# Designing a minibinder against an NADH:quinone oxidoreductase

The binder covers a patch of helix, exposed strand and adjoining loops on an FMN-dependent NADH:quinone oxidoreductase from Pseudomonadota. All structures and binding effects here are computed predictions, not measurements.

Target sequence: MPNLLVLQNSANLETSVSRRLVATFVEAYVKRHPDAEIVHRDLARNPLPHLSPSLAAALLPGQGAATPDLGSADILTEELEAADIIVIGAPFYNFTIPSTLKAWLDHVVRVGRTFAYVDGAPRGLLPPGKKVIAFVASGGAYGDGPASAMDFATPYLRFIFGFMGVTDIEIVRAEWQAVPERGASSAQAATERARNLAAQIGTAIPPYQQPDGSIPRRSGLAASL

Starting binder, 63 residues: MSFREFLRSLPDYPIIIVRRIGEDEDGYIYQVDLANEDYEVQLVEELNEDEASELFRSLAGDN

Folding the sequences together gives this model.
Amino acid sequence: MPNLLVLQNSANLETSVSRRLVATFVEAYVKRHPDAEIVHRDLARNPLPHLSPSLAAALLPGQGAATPDLGSADILTEELEAADIIVIGAPFYNFTIPSTLKAWLDHVVRVGRTFAYVDGAPRGLLPPGKKVIAFVASGGAYGDGPASAMDFATPYLRFIFGFMGVTDIEIVRAEWQAVPERGASSAQAATERARNLAAQIGTAIPPYQQPDGSIPRRSGLAASL
Amino acid sequence: MSFREFLRSLPDYPIIIVRRIGEDEDGYIYQVDLANEDYEVQLVEELNEDEASELFRSLAGDN
Repeated sequence: MPNLLVLQNSANLETSVSRRLVATFVEAYVKRHPDAEIVHRDLARNPLPHLSPSLAAALLPGQGAATPDLGSADILTEELEAADIIVIGAPFYNFTIPSTLKAWLDHVVRVGRTFAYVDGAPRGLLPPGKKVIAFVASGGAYGDGPASAMDFATPYLRFIFGFMGVTDIEIVRAEWQAVPERGASSAQAATERARNLAAQIGTAIPPYQQPDGSIPRRSGLAASL
Repeated sequence: MSFREFLRSLPDYPIIIVRRIGEDEDGYIYQVDLANEDYEVQLVEELNEDEASELFRSLAGDN
């Protein structure tokens, strides 16, 4: 039964598109997976601390220290380790991810817990099969073309989760939010995508076995995840 | 406390946990735990399916 970790980051507490996209996905997901456990954190309302000298000493490579502050980082890391799907509302602030999301990453990207060095190379330690879904809302459009060179959010998210071992990463964009008509069209498309993702997860049709026991070549719904 | 008071209290809790605990003739019944940062549960409510849907929308802010 897939469990969710839900992270909200929008500083807009009343009219956030990224918050609404996350809610759309979660509501649709729960209706299809009633046995799922959901852990929800609103990092804008209840932010995590920025790195301090003592926290850095406890978390970063070559900085090991036994301090009481590790309890919070251990809790956050355990939530990430237990989740099958990490659902993130990530508004596009200053060409990158929100500072609240970066603070969460600073607590969970940890040598010996979420990555390690094996034969001199980094290796992600998170269990296989995790999925990240990030709902990225932006005032303009940075998803393709020359403007994509100014997107420092989605390449970072793909890199940092991949660094911890999560390669199944879906970015759902709601662009043009500063442009009413184009913004509404983009948000509507993102809403449909959120519903479709919720419907696809955990409902993939098993491969059809032909009467002779053979299985058709891999393709179709499961291959698109 | 009333369901609306419960919804208004959500921002005060960093961790909200939702899981199914049963079902009745109208659908599934959910338990919602509101916890502090140490996972000390401070409020527990049972929600029916319509209330759980409203909970998720309330977590998005304005609905």

Residues belong to the binder unless marked as the target's. Each trial modifies the current lead, initially the starting design, and is compared with it.

## Trial 1: S2D, I15S, I16V

Are these replacements likely to strengthen binding?

Result: No, they probably weaken it greatly.

No reliable binding arrangement emerges. In the lead, loop residue S2 makes no lasting contact, while on the first strand I15 rests against target R41 and I16 shares a backbone hydrogen bond with target H40. Smaller side chains may undermine this strand pairing.

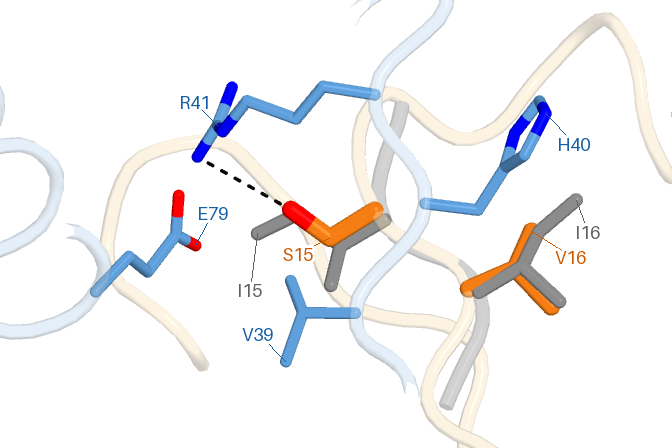
I15S and I16V near target V39, H40, R41 and E79, with old side chains gray, new ones orange and target residues blue. Throughout, dashed lines are the polar contacts of just the one model drawn; the description keeps to bonds found in a majority of the models.

## Trial 2: D12N, Y30F

Would this variant bind better or worse than the current lead?

Result: Far worse, by prediction.

N12 only grazes target N46, and F30 keeps the second strand's contact with target V30. However, the binder shifts: Y13 gains contacts as P11 and P14 lose target R45 and N46, respectively. The local contacts don't explain the shift.

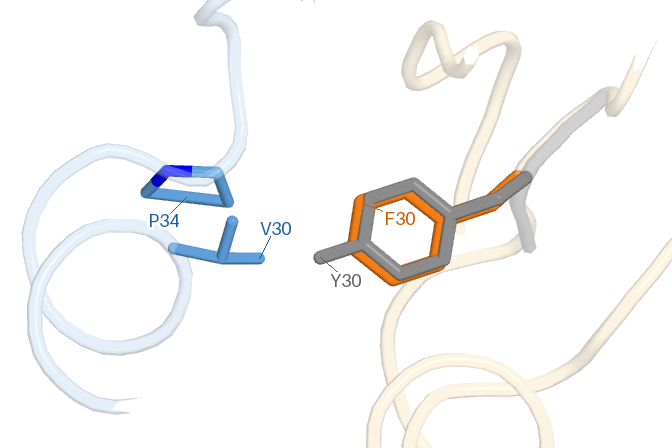
Y30F near target V30 and P34, with the old binder laid onto the new pose.

## Trial 3: V18I, R20Y, E37V

Do these replacements strengthen binding?

Result: No, predicted binding gets much weaker.

I18 keeps its backbone bond to target I38 and adds packing, while position 37 remains peripheral. Y20 lies against target P34 and D35 but cannot form arginine's salt bridge to D35, a plausible cost.

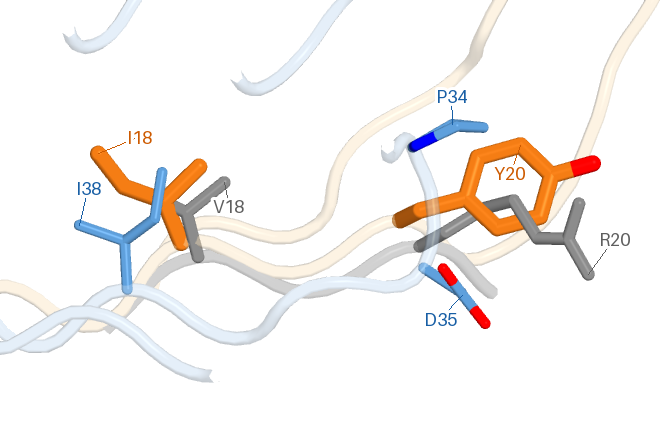
R20Y and V18I near target P34, D35 and I38.

## Trial 4: Y13W, E37L

Is this variant worse at binding than the current lead?

Result: Yes, it is predicted to be far worse.

Both loop positions merely brush the target before and after, so contacts don't explain the loss. The added hydrophobic surface finds little to bury against.

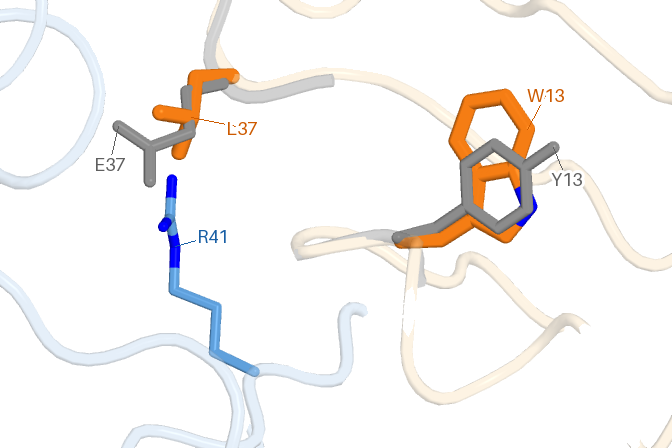
E37L and Y13W near target R41.

## Trial 5: P14V, R19Q

Is this pair a gain or a loss for binding?

Result: Seemingly neither; the prediction is a wash.

V14 meets target N46 as proline does. Q19 still touches target E37 without arginine's salt bridge, suggesting that this charge pair is dispensable. The lead stays.

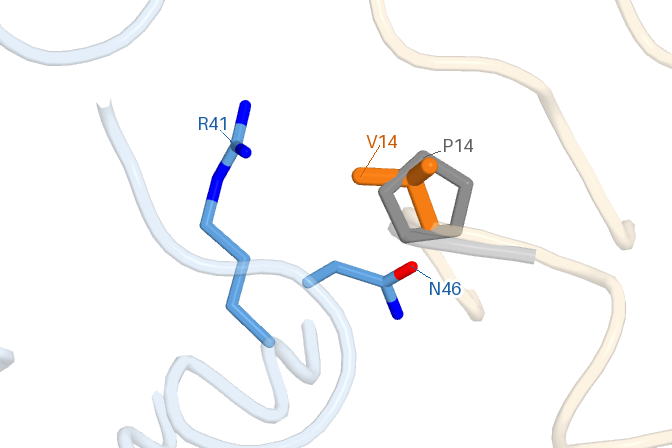
P14V near target R41 and N46.

## Trial 6: R20Q, Y30H

If we make these replacements, do we lose affinity?

Result: Yes, predicted affinity falls sharply.

Neutral Q20 keeps target P34 but loses the bridge to target D35. The smaller, more polar H30 hardly reaches target V30. Either loss could matter.

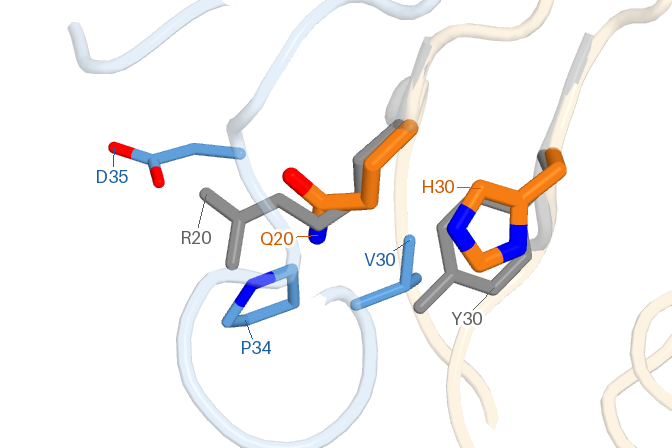
R20Q and Y30H near target V30, P34 and D35.

## Trial 7: I17T, Y39Q, F56L

Are these replacements likely to strengthen binding?

Result: No, they probably weaken it.

T17 still meets target E37. Loop residue Q39 keeps tyrosine's contact with target I75 and hydrogen bond to target E79, but no longer lies against E79. On the second helix, F56 spans target V26, E27, V30 and I38, whereas L56 misses E27. Both lost rings may have supplied useful coverage.

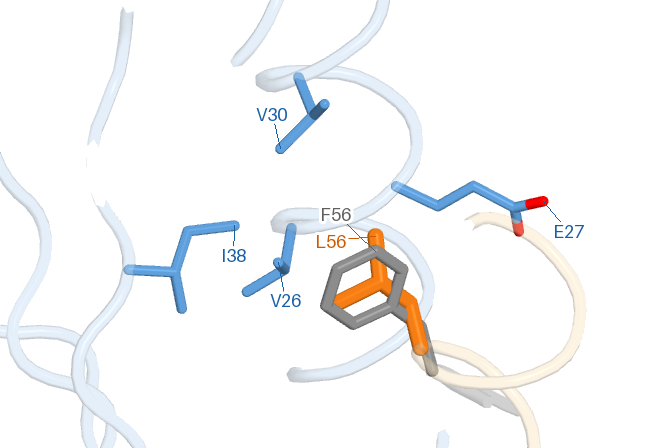
F56L near target V26, E27, V30 and I38.

## Trial 8: F56M, L59I

Would this variant bind better or worse than the current lead?

Result: Much worse, as modelled.

I59 retains leucine's contact with target H40, but M56 loses target I38. Flexible methionine may fill this largely hydrophobic patch less well than a ring, and branched isoleucine may suit the helix less well.

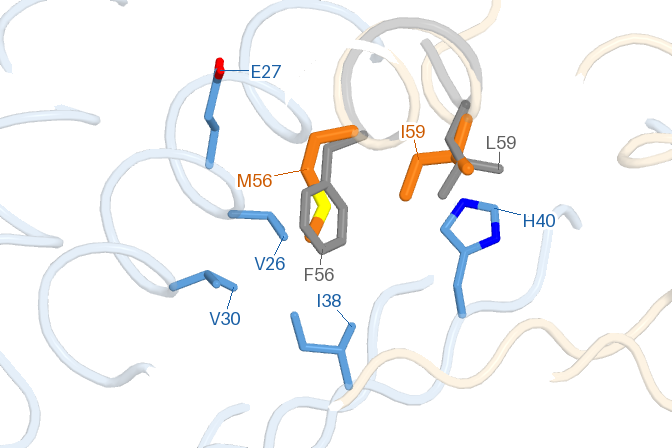
F56M and L59I near target V26, E27, V30, I38 and H40.

## Trial 9: P14R, I17D, R20S

Do these replacements strengthen binding?

Result: No, computed binding gets far weaker.

The complex cannot be modelled with confidence. Judging from the lead, D17 would face target E37, another acid, and S20 could not bridge to target D35. R14 would replace proline's contact with target N46 near the like-charged target R41.

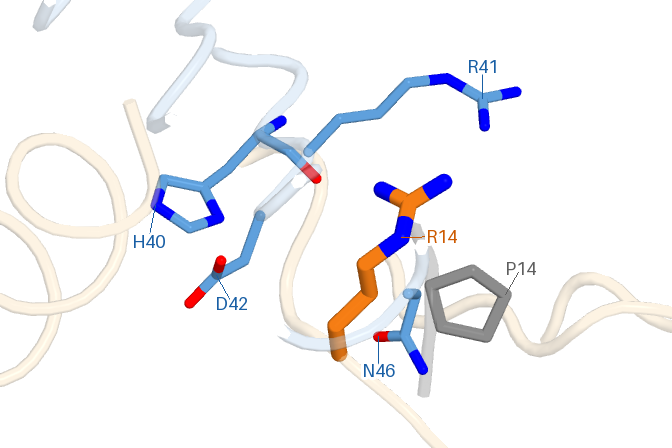
P14R near target H40, R41, D42 and N46, with the variant laid onto the earlier pose.

## Trial 10: R20M, S53N, G61W

Is this variant worse at binding than the current lead?

Result: Yes, it is predicted to be worse.

W61, in the tail, reaches target E14 and R20, and D62 gains a salt bridge to target R45. These gains apparently fail to offset the losses: M20 gives up target P34 and the bridge to target D35, and N53 loses serine's hydrogen bond to target E27.

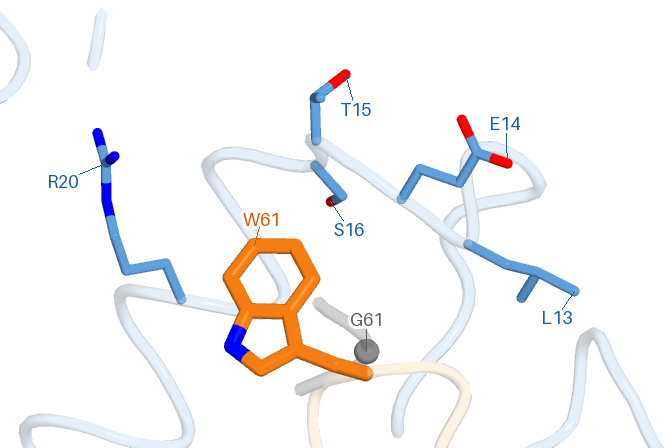
G61W near target L13, E14, T15, S16 and R20.

## Trial 11: R20A, Y28V, F56M

Is this set a gain or a loss for binding?

Result: Seemingly a loss, by prediction.

V28 preserves tyrosine's contact with target P34, but tiny A20 scarcely reaches target P34 or D35. M56 this time misses target V30, again covering less than phenylalanine.

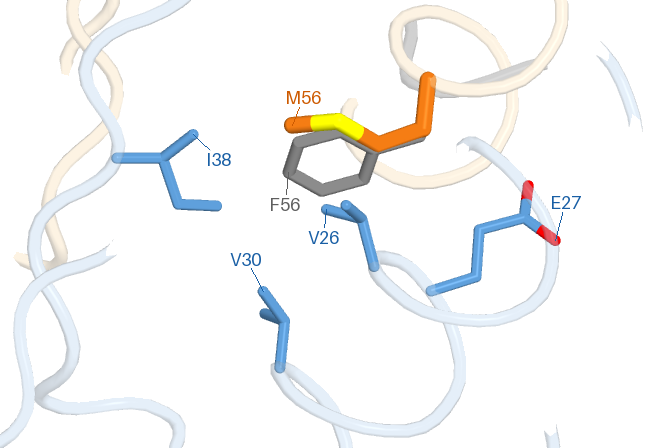
F56M near target V26, E27, V30 and I38.

## Trial 12: I16K, R20K, Y39D

If we make these replacements, do we lose affinity?

Result: Yes, expected affinity drops steeply.

No dependable pose is found. K20 conserves the charge, but K16 puts a new one on the pairing strand beside target H40. D39 would replace a hydrogen bond to target E79 with likely repulsion.

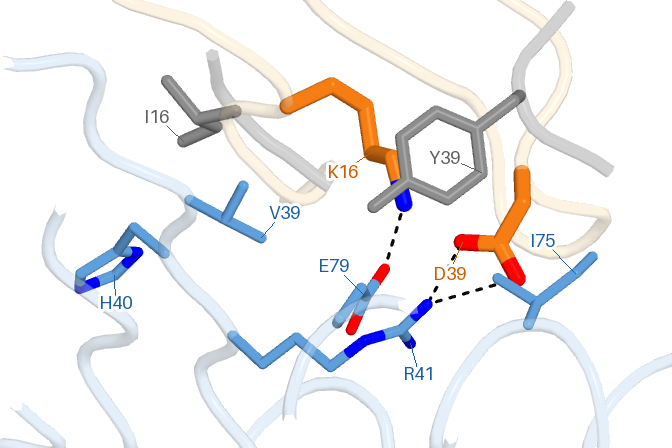
I16K and Y39D near target V39, H40, R41, I75 and E79.

## Trial 13: R19V, Y39K

Are these replacements likely to strengthen binding?

Result: No, they probably weaken it.

V19 touches target E37 without a salt bridge. K39 keeps target I75 and forms a bridge to target E79. Since trial 5 tolerates losing the bridge at 19, suspicion falls on the missing tyrosine ring, though valine may contribute.

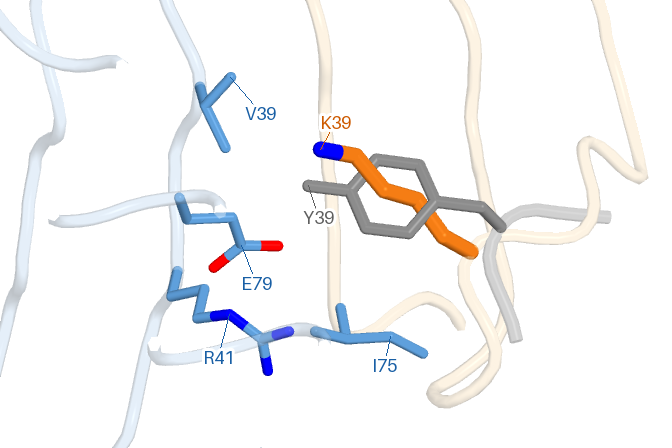
Y39K near target V39, R41, I75 and E79.

## Trial 14: Y13F, S53Y, L59F

Would this variant bind better or worse than the current lead?

Result: Better, by prediction, and it becomes the current lead.

F13 stays peripheral. Y53 trades serine's bond to target E27 for contact with target V30 and K31, including a hydrogen bond to the K31 backbone. Where leucine meets only target H40, F59 also reaches target A23 and V26 and makes a backbone hydrogen bond to target Q8. The larger rings may fill unused space.

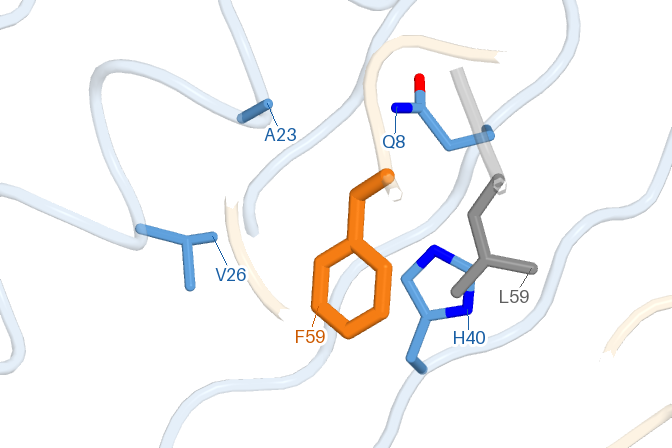
L59F near target Q8, A23, V26 and H40.

## Trial 15: Y28P, Y53S

Do these replacements strengthen binding?

Result: Yes, predicted binding strengthens, and both are carried forward.

P28 only skims target P34, and the restored S53 leaves target V30 and K31 to rest against target E27. These reduced contacts don't explain the gain, but Y53 appears unnecessary for the previous improvement.

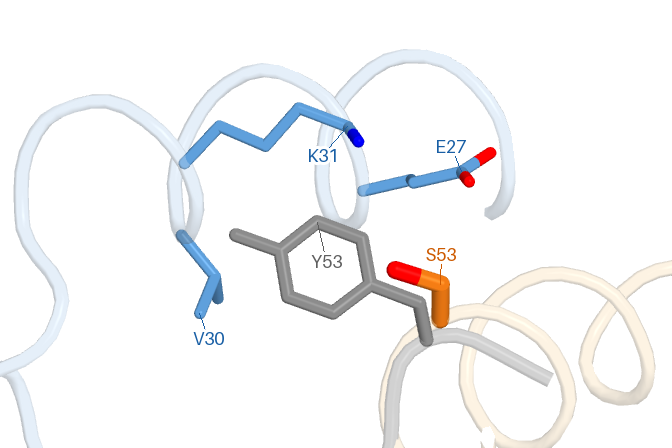
Y53S near target E27, V30 and K31.

## Trial 16: F13Y, Y30F, A52L

Is this variant worse at binding than the current lead?

Result: Yes, it is modelled as worse.

Y13 engages target D42, R45 and N46, F30 adds target P34, and L52 just brushes target V30. Yet P11 and P14 lose their contacts, as in trial 2, which shares Y13 and F30. That rearrangement may cost more than it gains.

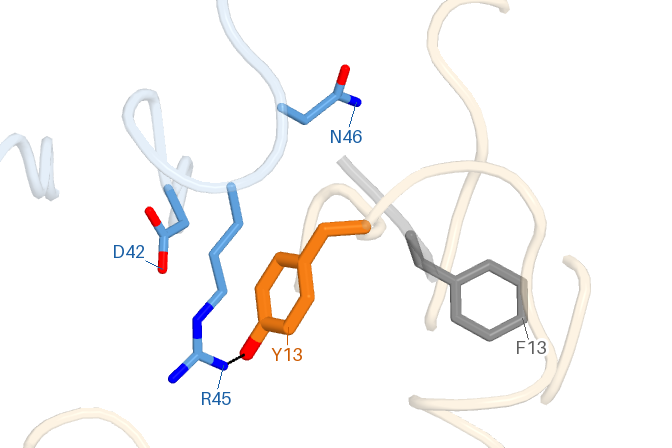
F13Y near target D42, R45 and N46.

## What this target wants from a binder

The best design comes from trial 15. It carries Y13F, Y28P and L59F and is predicted to bind better than the start, with a confidently modelled interface.

Final sequence: MSFREFLRSLPDFPIIIVRRIGEDEDGPIYQVDLANEDYEVQLVEELNEDEASELFRSFAGDN

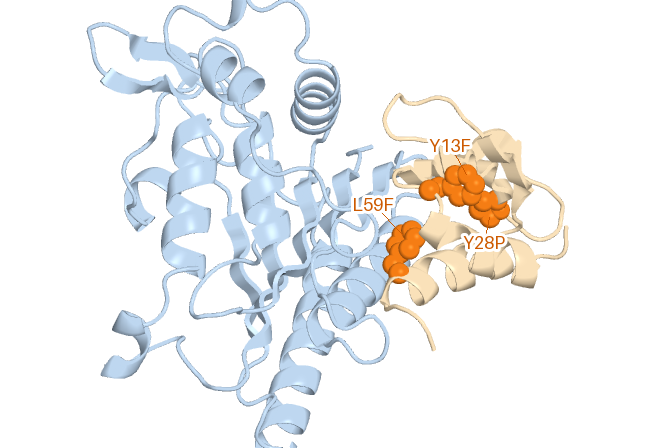
The final complex, with the target pale blue, the binder pale orange and changed side chains as orange spheres.

Every trial combines replacements, so individual preferences are inferences. The predictions favor a hydrophobic strand at 15–18, with I16 and V18 pairing with the backbone of target H40 and I38. They also favor aromatic rings: F56 over target V26, V30 and I38, F59 against target A23 and H40, Y30 on target V30, and Y39 across target I75 and E79.

Among the charges, R20 opposite target D35 looks worth keeping, since every variant replacing it fares worse. R57 bridges to target E27 but is untested. Position 19 tolerates glutamine, and serine suffices at 53.

The predictions argue against acids facing target E37 or E79, shrinking the interface rings, and displacing P11 and P14 from target R45 and N46. Extra contacts alone do not ensure better predicted binding.